Side-chain replacements in a nanobody against a Trinickia symbiotica DUF2493 protein

The target was a DUF2493 domain-containing protein from Trinickia symbiotica, and the sequence used may represent one domain of it.

Target sequence: MVEDDLRSSIGSKHPLVVAGFSGLGYADPAHLDRQFREILNQKIKKHGRHNLIVVAGATDEGIGRVYDLAREEGIATRGIVSSEAQRWGTKISPSCQHVIYVKRPEDDWNVTSPEGDSYMVRAALGGSFLAFGGGEVAVTEATEALNKGIRTELFPEFEPDPKKVEARRAKEKAKALEKGTDYKDFNATPLRDFVQQRSRGRLKSTPAVDWLTGC

The binder was a nanobody of 126 residues, numbered sequentially along the chain rather than by an antibody scheme.

Starting sequence: QVQLVESGGGLVQAGGSLRLSCAASGRTDSLNAIGWFRQAQGKEREFVATIVLVNGNTYYTNSVKGRFTISRDDATNTVYLQMNSLKPEDTAIYYCAALDRDSFGGGKPDEAMDYWGQGTQVTVSS

Predicted starting complex, target first:
Amino acid sequence: MVEDDLRSSIGSKHPLVVAGFSGLGYADPAHLDRQFREILNQKIKKHGRHNLIVVAGATDEGIGRVYDLAREEGIATRGIVSSEAQRWGTKISPSCQHVIYVKRPEDDWNVTSPEGDSYMVRAALGGSFLAFGGGEVAVTEATEALNKGIRTELFPEFEPDPKKVEARRAKEKAKALEKGTDYKDFNATPLRDFVQQRSRGRLKSTPAVDWLTGC
Amino acid sequence: QVQLVESGGGLVQAGGSLRLSCAASGRTDSLNAIGWFRQAQGKEREFVATIVLVNGNTYYTNSVKGRFTISRDDATNTVYLQMNSLKPEDTAIYYCAALDRDSFGGGKPDEAMDYWGQGTQVTVSS
Repeated sequence: MVEDDLRSSIGSKHPLVVAGFSGLGYADPAHLDRQFREILNQKIKKHGRHNLIVVAGATDEGIGRVYDLAREEGIATRGIVSSEAQRWGTKISPSCQHVIYVKRPEDDWNVTSPEGDSYMVRAALGGSFLAFGGGEVAVTEATEALNKGIRTELFPEFEPDPKKVEARRAKEKAKALEKGTDYKDFNATPLRDFVQQRSRGRLKSTPAVDWLTGC
Repeated sequence: QVQLVESGGGLVQAGGSLRLSCAASGRTDSLNAIGWFRQAQGKEREFVATIVLVNGNTYYTNSVKGRFTISRDDATNTVYLQMNSLKPEDTAIYYCAALDRDSFGGGKPDEAMDYWGQGTQVTVSS
């Protein structure tokens, strides 16, 4: 079962669950690498290298760069991804040491439990949820993590790769024309918008706190 | 760009066989997988079978397992769907589809499939 595999993978470690852009990549991958290394150094000092585990969506694109960075530091890595990734041959990061496949119906790419909550967010219990930019899935997971009192650290300044955004918009425009439907550019930076909306009262305060009991 | 062209559809009696072909051309080296979907009149398009290009692994929807076989000819970039023991409920337009390595977003089905063929009609008479 996914729950048992998740528990045995994490054990007593402090999970760093990481979200961001996957297929849309990053405009400045070097900036992502520098920021994540800085965070890893801070977490190593606080928890110890062997007490950390990095958890993300298993693939090597975009945010999947964190797997290589974690392995450079000798930190354990895990992935959580829909069983659709197996069905369609999605490339898994070579630095993701173990992949937890969430069994889903055909064409269902989410990683939700039977109860409707995210297994990514469940992995963050007792640890931290980190987002470096990201799309609608990252917003949904960040919202769920905050509601569960999980330490949540959001870095909205990261932008997707503009070439990949353009390519995806071209594909969506072509699909809309084929179906005879109206086309509108998708929002490429939902996590940035999420943080901006919340900055009026919360993000002016101290960094996120690890809240296992909610708040 | 990738182009997918299906062939091999037609009319067949129940219990019969057909072999569909999907010829892929263009920048095919970026593809993760090629597969088949079908759409019966009045229904949503549904997954039928896929072959993963890097390792040759195959996957099938339950209703065709044991009857349909997907295969690939590496030399010609052609994927085949051998359909045996055909039933009237297999009647549909069959589409070849491909997942591009660069467009995987980890989320939505319509974002996962990048290229589609025009479809080929399969009609199974009782």

All structures here were computed, and every effect on binding is a prediction drawn from them, not a measurement.

The site combined a short helix and turn running from target Glu84 to Thr90, loops around Ser22, Glu61 and Trp109, and a helix bearing Arg168, Lys171 and Lys175. In the starting model, binder Ala33, Phe37, Phe47, Thr50, Leu99 and Met113 surrounded target Trp88, while CDR3 reached toward target Trp109 and Lys171. Each step modified the template, meaning the best design up to that point, and was judged against it.

Step 1. Binder Tyr59 to Ser in CDR2, with Phe104 to Leu and Asp110 to Tyr in CDR3, was predicted to destabilize the complex severely. Tyr59 had rested against target Gln86 and Arg87, and Phe104 against target Thr59, Thr90 and Trp109, whereas Asp110 only grazed target Lys175. The variant could not be placed reliably. Losing two aromatic surfaces was a plausible cause, but no single replacement could be blamed. The starting design remained the template.

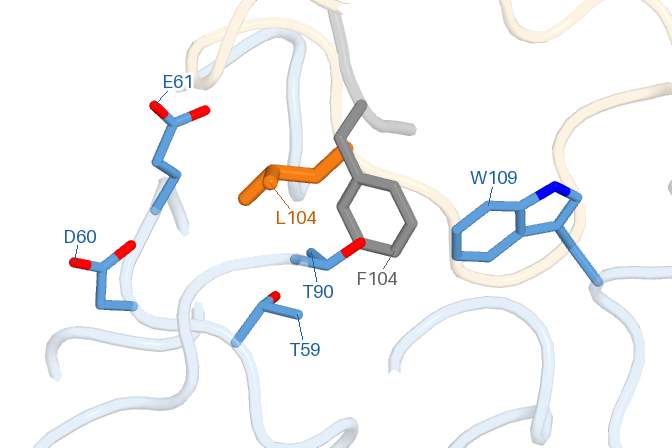
Binder Phe104 to Leu near target Thr59, Thr90 and Trp109, with the old side chain in gray, the new one in orange and target residues in blue. In every panel, a dashed line is a polar contact in that particular model; the discussion ignores those that don't recur across predictions.

Step 2. Binder Pro109 to Val, in CDR3, was predicted to improve binding greatly. The proline had lain against target Trp109; the valine instead met target Glu84, Trp88 and Asp108. Binder Leu99 took up contact with target Trp109, binder Asp100 gained a salt bridge to target Lys171, and binder Glu111 gained a backbone hydrogen bond to target Lys175. Framework contacts with target Glu106 were lost. Removing the proline ring frees the backbone and restores its amide hydrogen, which may have let the loop settle more closely. This became the template.

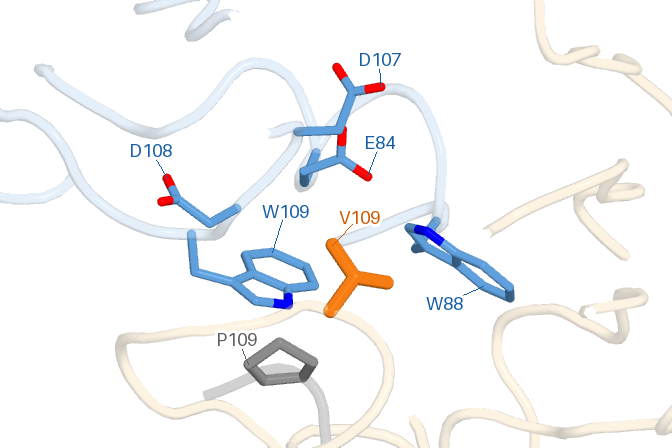
Binder Pro109 to Val among target Glu84, Trp88, Asp108 and Trp109.

Step 3. In CDR1, binder Asn32 to Ser was predicted to be neutral. The asparagine had hydrogen-bonded to the backbone of target Gly89, and the serine bonded to that of target Trp88 while still touching Gly89. One small polar group apparently served as well as the other. The template was unchanged.

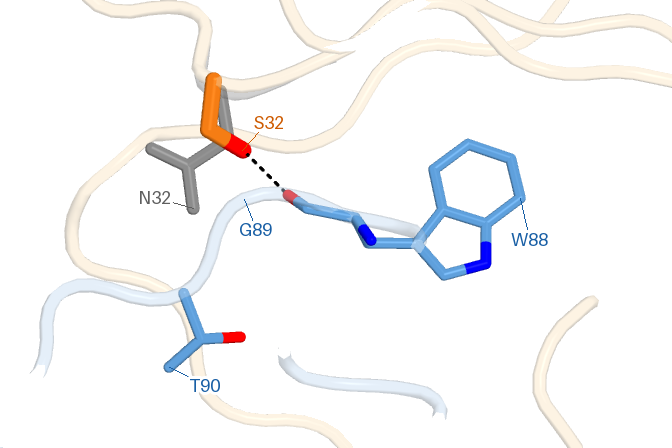
Binder Asn32 to Ser beside target Trp88, Gly89 and Thr90.

Step 4. Binder Gly35 to Trp, at the end of CDR1, ranked far worse and was dropped. The glycine had made only faint contact with target Trp88, and the variant had no dependable pose. An indole ring here probably competed for the space that the target's own tryptophan occupied.

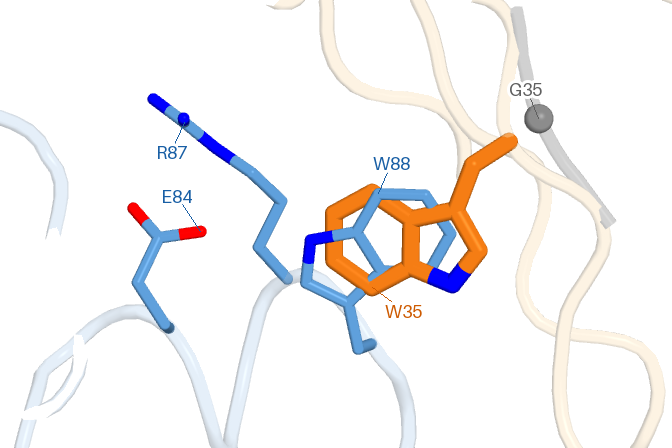
Binder Gly35 to Trp, laid onto the template's pose, with target Glu84, Arg87 and Trp88.

Step 5. Binder Gly105 to Ser, in CDR3, was predicted to be harmless, though no help. The glycine had brushed target Trp109, and the serine brushed both that residue and target Arg168. There seemed to be room for a small side chain, but the hydroxyl found no firm partner. The template kept its glycine.

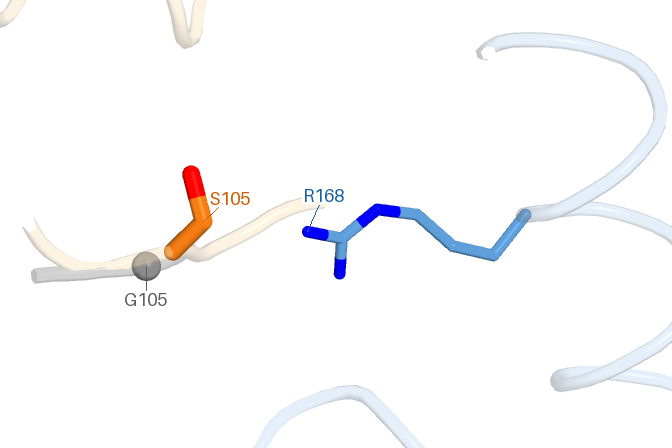
Binder Gly105 to Ser near target Arg168.

Step 6. Binder Ile34 to Leu in CDR1, together with Gly107 to Lys and Asp114 to Met in CDR3, was predicted to be highly deleterious. Ile34 had scarcely reached target Trp88. Gly107 had used its backbone to hydrogen-bond with target Trp109 and Asn110, and Asp114 had formed a salt bridge with target Lys171. No convincing complex emerged. Methionine cannot form that bridge, and lysine might have crowded the backbone pairing, but this step could not separate the causes. All three were discarded.

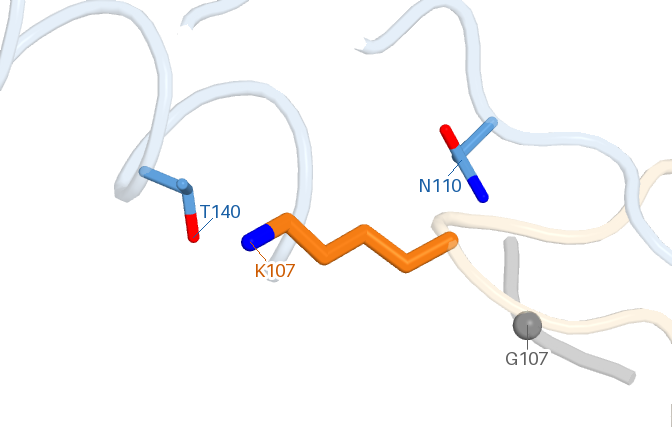
Binder Gly107 to Lys with target Asn110 and Thr140.

Step 7. Binder Asn32 to Ser in CDR1, with Phe104 to Tyr and Gly106 to Ser in CDR3, was predicted to stabilize the complex. Phe104 had contacted target Thr90 and Trp109. The tyrosine lay against target Ser22, Gly23, Thr59, Glu61 and Thr90, and hydrogen-bonded to target Asp60. Ser32 again bonded to the backbone of target Trp88, while position 106 remained marginal, near target Trp109 and Val137. A ring with a hydroxyl plausibly suited these polar loops, and Ser32 alone had made no difference, but the tyrosine's share was not isolated. All three entered the template.

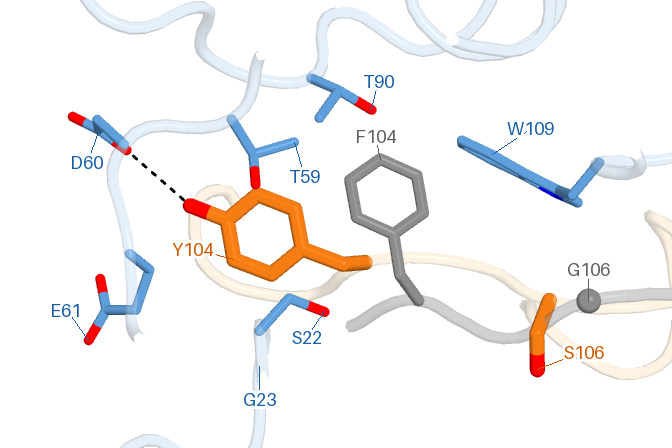
Binder Phe104 to Tyr and Gly106 to Ser, with target Ser22, Gly23, Asp60, Glu61, Thr90 and Trp109.

Step 8. Three CDR3 replacements, binder Asp102 to Asn, Gly105 to Asp and Met113 to Ile, were together predicted to impair binding. Position 102 stayed at the fringe of target Glu61, and Asp105 gained a hydrogen bond to target Ser22. Ile113 still touched target Trp88 but lacked the backbone hydrogen bond that Met113 had made to target Lys175. The pose shifted: binder Phe37 and Phe47 met target Asp107 and Glu106, while binder Tyr104 left target Glu61 and Thr90. The new contacts apparently did not offset the losses, and the template stood.

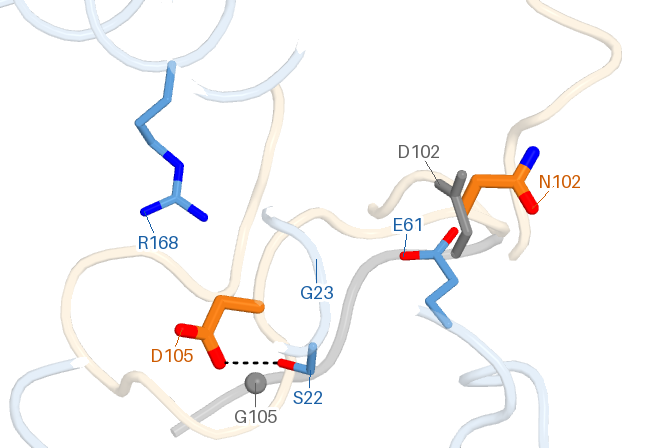
Binder Gly105 to Asp and Asp102 to Asn, with the old binder laid onto the new pose, near target Ser22, Gly23, Glu61 and Arg168.

Step 9. On its own, binder Asp102 to Asn also ranked worse and was not kept. The aspartate had grazed target Gly23 and Glu61, so removing a like charge might have looked attractive. The asparagine held no consistent contact. Binder Val109 gained a backbone hydrogen bond with target Asp107, but binder Asp100 lost its salt bridge to target Lys171, and binder Asp114 no longer sat snugly against that lysine. The cost therefore seemed indirect, perhaps arising from the shape or overall charge of CDR3.

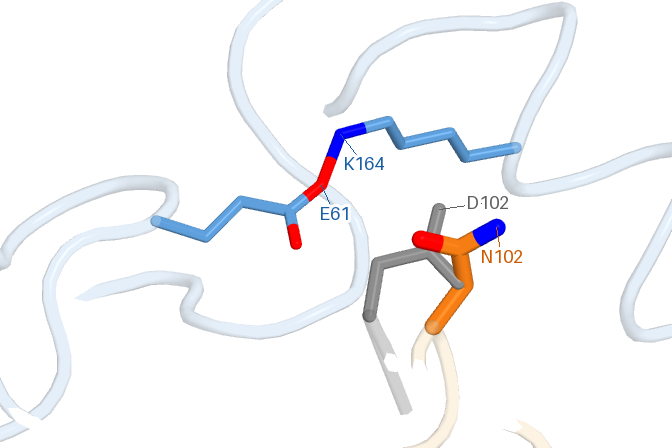
Binder Asp102 to Asn with target Glu61 and Lys164.

Step 10. Binder Ala112 to Ser, in CDR3, was predicted to be beneficial. The alanine had only skimmed target Trp109 and Lys175, whereas the serine hydrogen-bonded to that tryptophan. Binder Thr50 gained a hydrogen bond to the backbone of target Arg87, and binder Val109 paired its backbone with target Asp107, although binder Glu111 lost its bond to target Lys175. The hydroxyl probably helped by supplying a polar partner with little added bulk. The serine was carried forward.

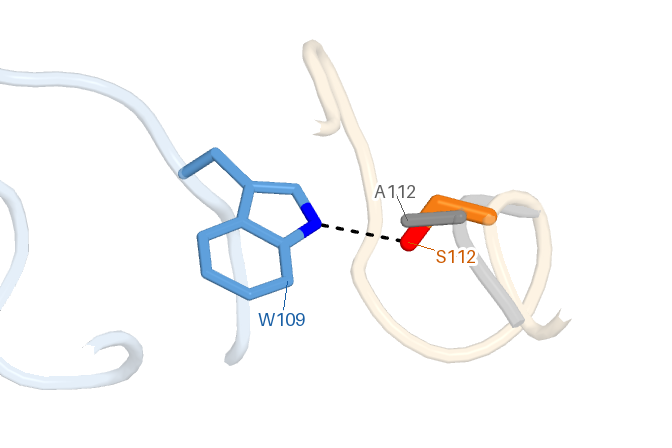
Binder Ala112 to Ser beside target Trp109.

Step 11. Binder Lys108 to Ile, in CDR3, was predicted to be very harmful and was rejected. The lysine had only light contact with target Asp107, Asp108 and Trp109, yet the variant found no credible pose. Those contacts did not explain so large an effect. Attraction to the two aspartates may have been lost, or a branched side chain may have distorted the loop.

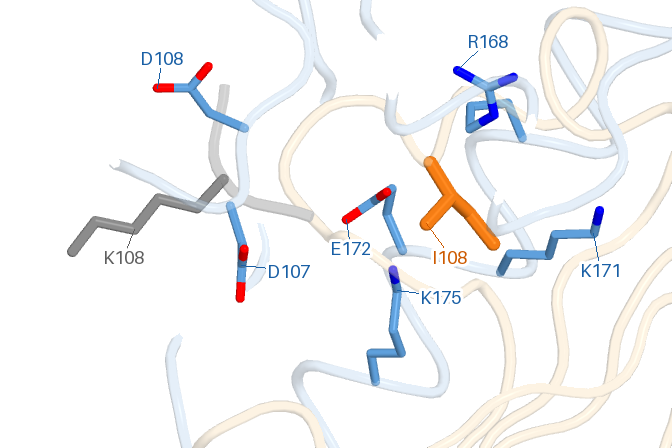
Binder Lys108 to Ile, laid onto the template's pose, with target Asp107, Asp108, Lys171 and Lys175.

Step 12. Binder Ser103 to Thr, Asp114 to Asn and Tyr115 to Gly, all in CDR3, were predicted to destabilize the complex strongly. Ser103 had been at the edge of target Arg168 and Lys171, and Tyr115 at the edge of the same lysine, with which Asp114 had formed a salt bridge. The modeling gave no trustworthy placement. Neutralizing Asp114 was one suspect, but losing the tyrosine could also have loosened the base of the loop. The template was retained.

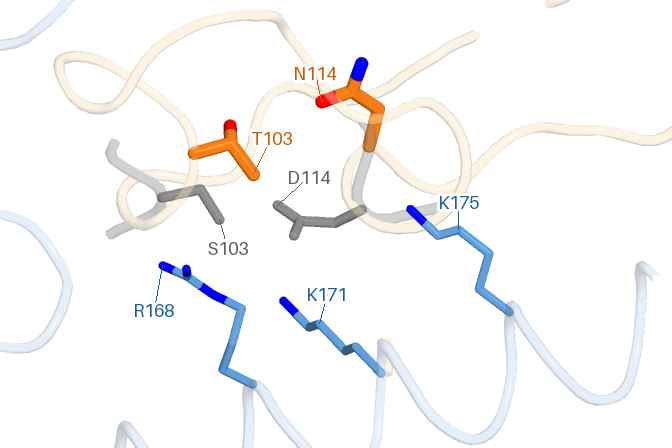
Binder Ser103 to Thr and Asp114 to Asn, with target Arg168, Lys171 and Lys175.

Step 13. Binder Gly35 to Lys, in CDR1, ranked far worse and was set aside. Where the glycine had just touched target Trp88, the lysine left no reliable binding mode. Since an aromatic and a charged side chain had fared alike, lack of room was the simplest inference.

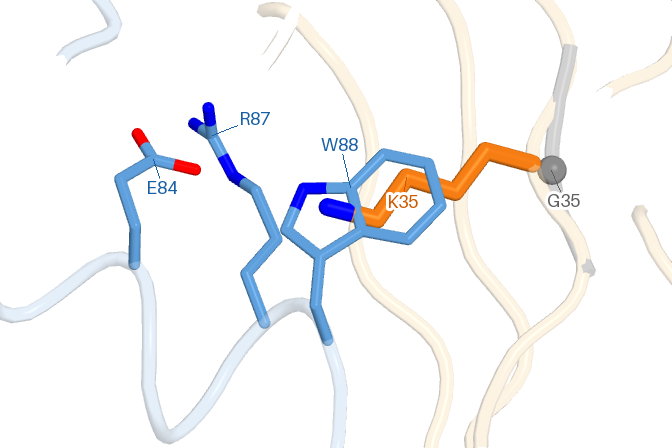
Binder Gly35 to Lys, laid onto the template's pose, with target Glu84, Arg87 and Trp88.

Step 14. Binder Tyr59 to Thr in CDR2, with Gly105 to Trp and Gly107 to Val in CDR3, was predicted to impair binding severely. Tyr59 had covered target Gln86 and Arg87, Gly105 had brushed target Trp109, and Gly107 had paired backbones with that tryptophan. The variant's position on the target was uncertain. Either the lost ring or the added bulk in the glycine-rich turn could have been responsible. None was adopted.

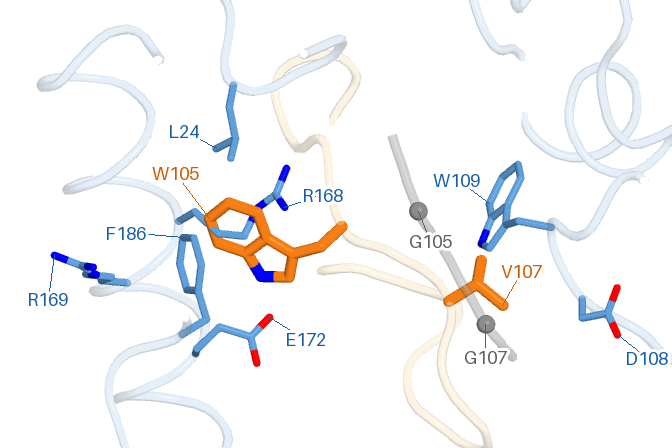
Binder Gly107 to Val and Gly105 to Trp, laid onto the template's pose, with target Asp108, Trp109, Arg168 and Glu172.

Step 15. Binder Ile34 to Leu alone, in CDR1, was predicted to be strongly deleterious and was not kept. The isoleucine had hardly touched target Trp88, so contacts did not explain why a reliable pose vanished. This position usually points into a nanobody's core, and a change of shape there may have disturbed its neighbors. This replacement could by itself have accounted for step 6.

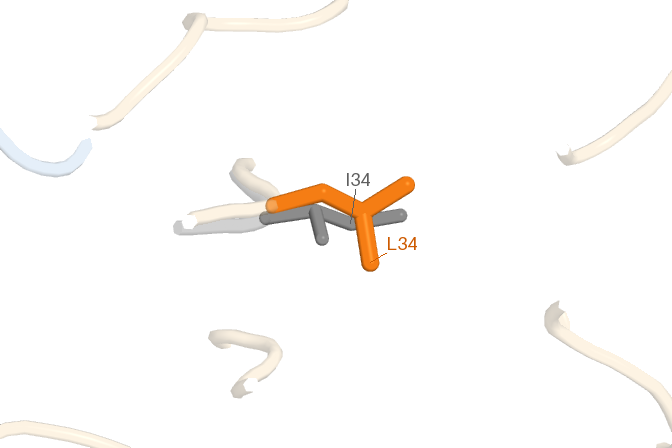
Binder Ile34 to Leu, laid onto the template's pose, with no target residue close enough to be drawn.

The best design was the template from step 10, carrying Asn32 to Ser, Phe104 to Tyr, Gly106 to Ser, Pro109 to Val and Ala112 to Ser. It ranked far better than the start, and its interface was predicted with confidence.

Final sequence: QVQLVESGGGLVQAGGSLRLSCAASGRTDSLSAIGWFRQAQGKEREFVATIVLVNGNTYYTNSVKGRFTISRDDATNTVYLQMNSLKPEDTAIYYCAALDRDSYGSGKVDESMDYWGQGTQVTVSS

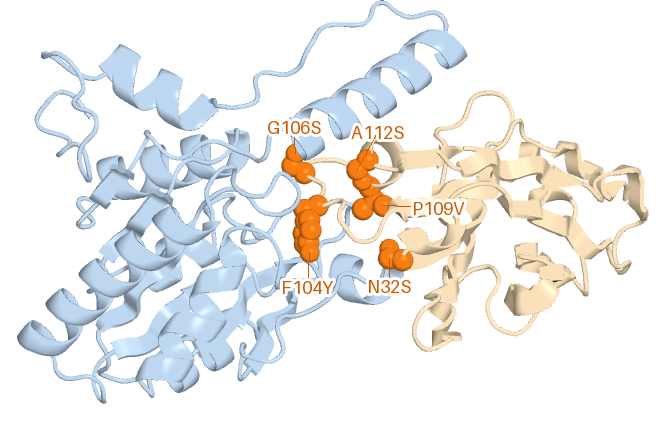
The final complex, with the target in pale blue, the binder in pale orange and the side chains that differ from the start as orange spheres.

What did this target want? The predictions favored a largely hydrophobic cradle for target Trp88, built from binder Ala33, Phe37, Phe47, Thr50, Leu99, Val109 and Met113, with Gly35 leaving room and Ile34 left intact. Beside it, binder Tyr59 covered target Gln86 and Arg87, and either Asn or Ser served at binder position 32. Target Trp109 was met by binder Leu99 and Val109, the backbone of Gly107 and the hydroxyl of Ser112. Target Lys171 paired with two binder carboxylates, Asp100 and Asp114. Tyrosine at binder position 104 belonged to a favored combination, although in the final model it retained close contact only with target Gly23.

The predictions argued against proline at binder position 109, large side chains at 35, leucine at 34, and giving up Asp102 for Asn or Lys108 for Ile, even though most of these positions made little direct contact. Shrinking binder Tyr59, enlarging Gly107 and neutralizing Asp114 also looked risky, though each was tested only alongside other replacements.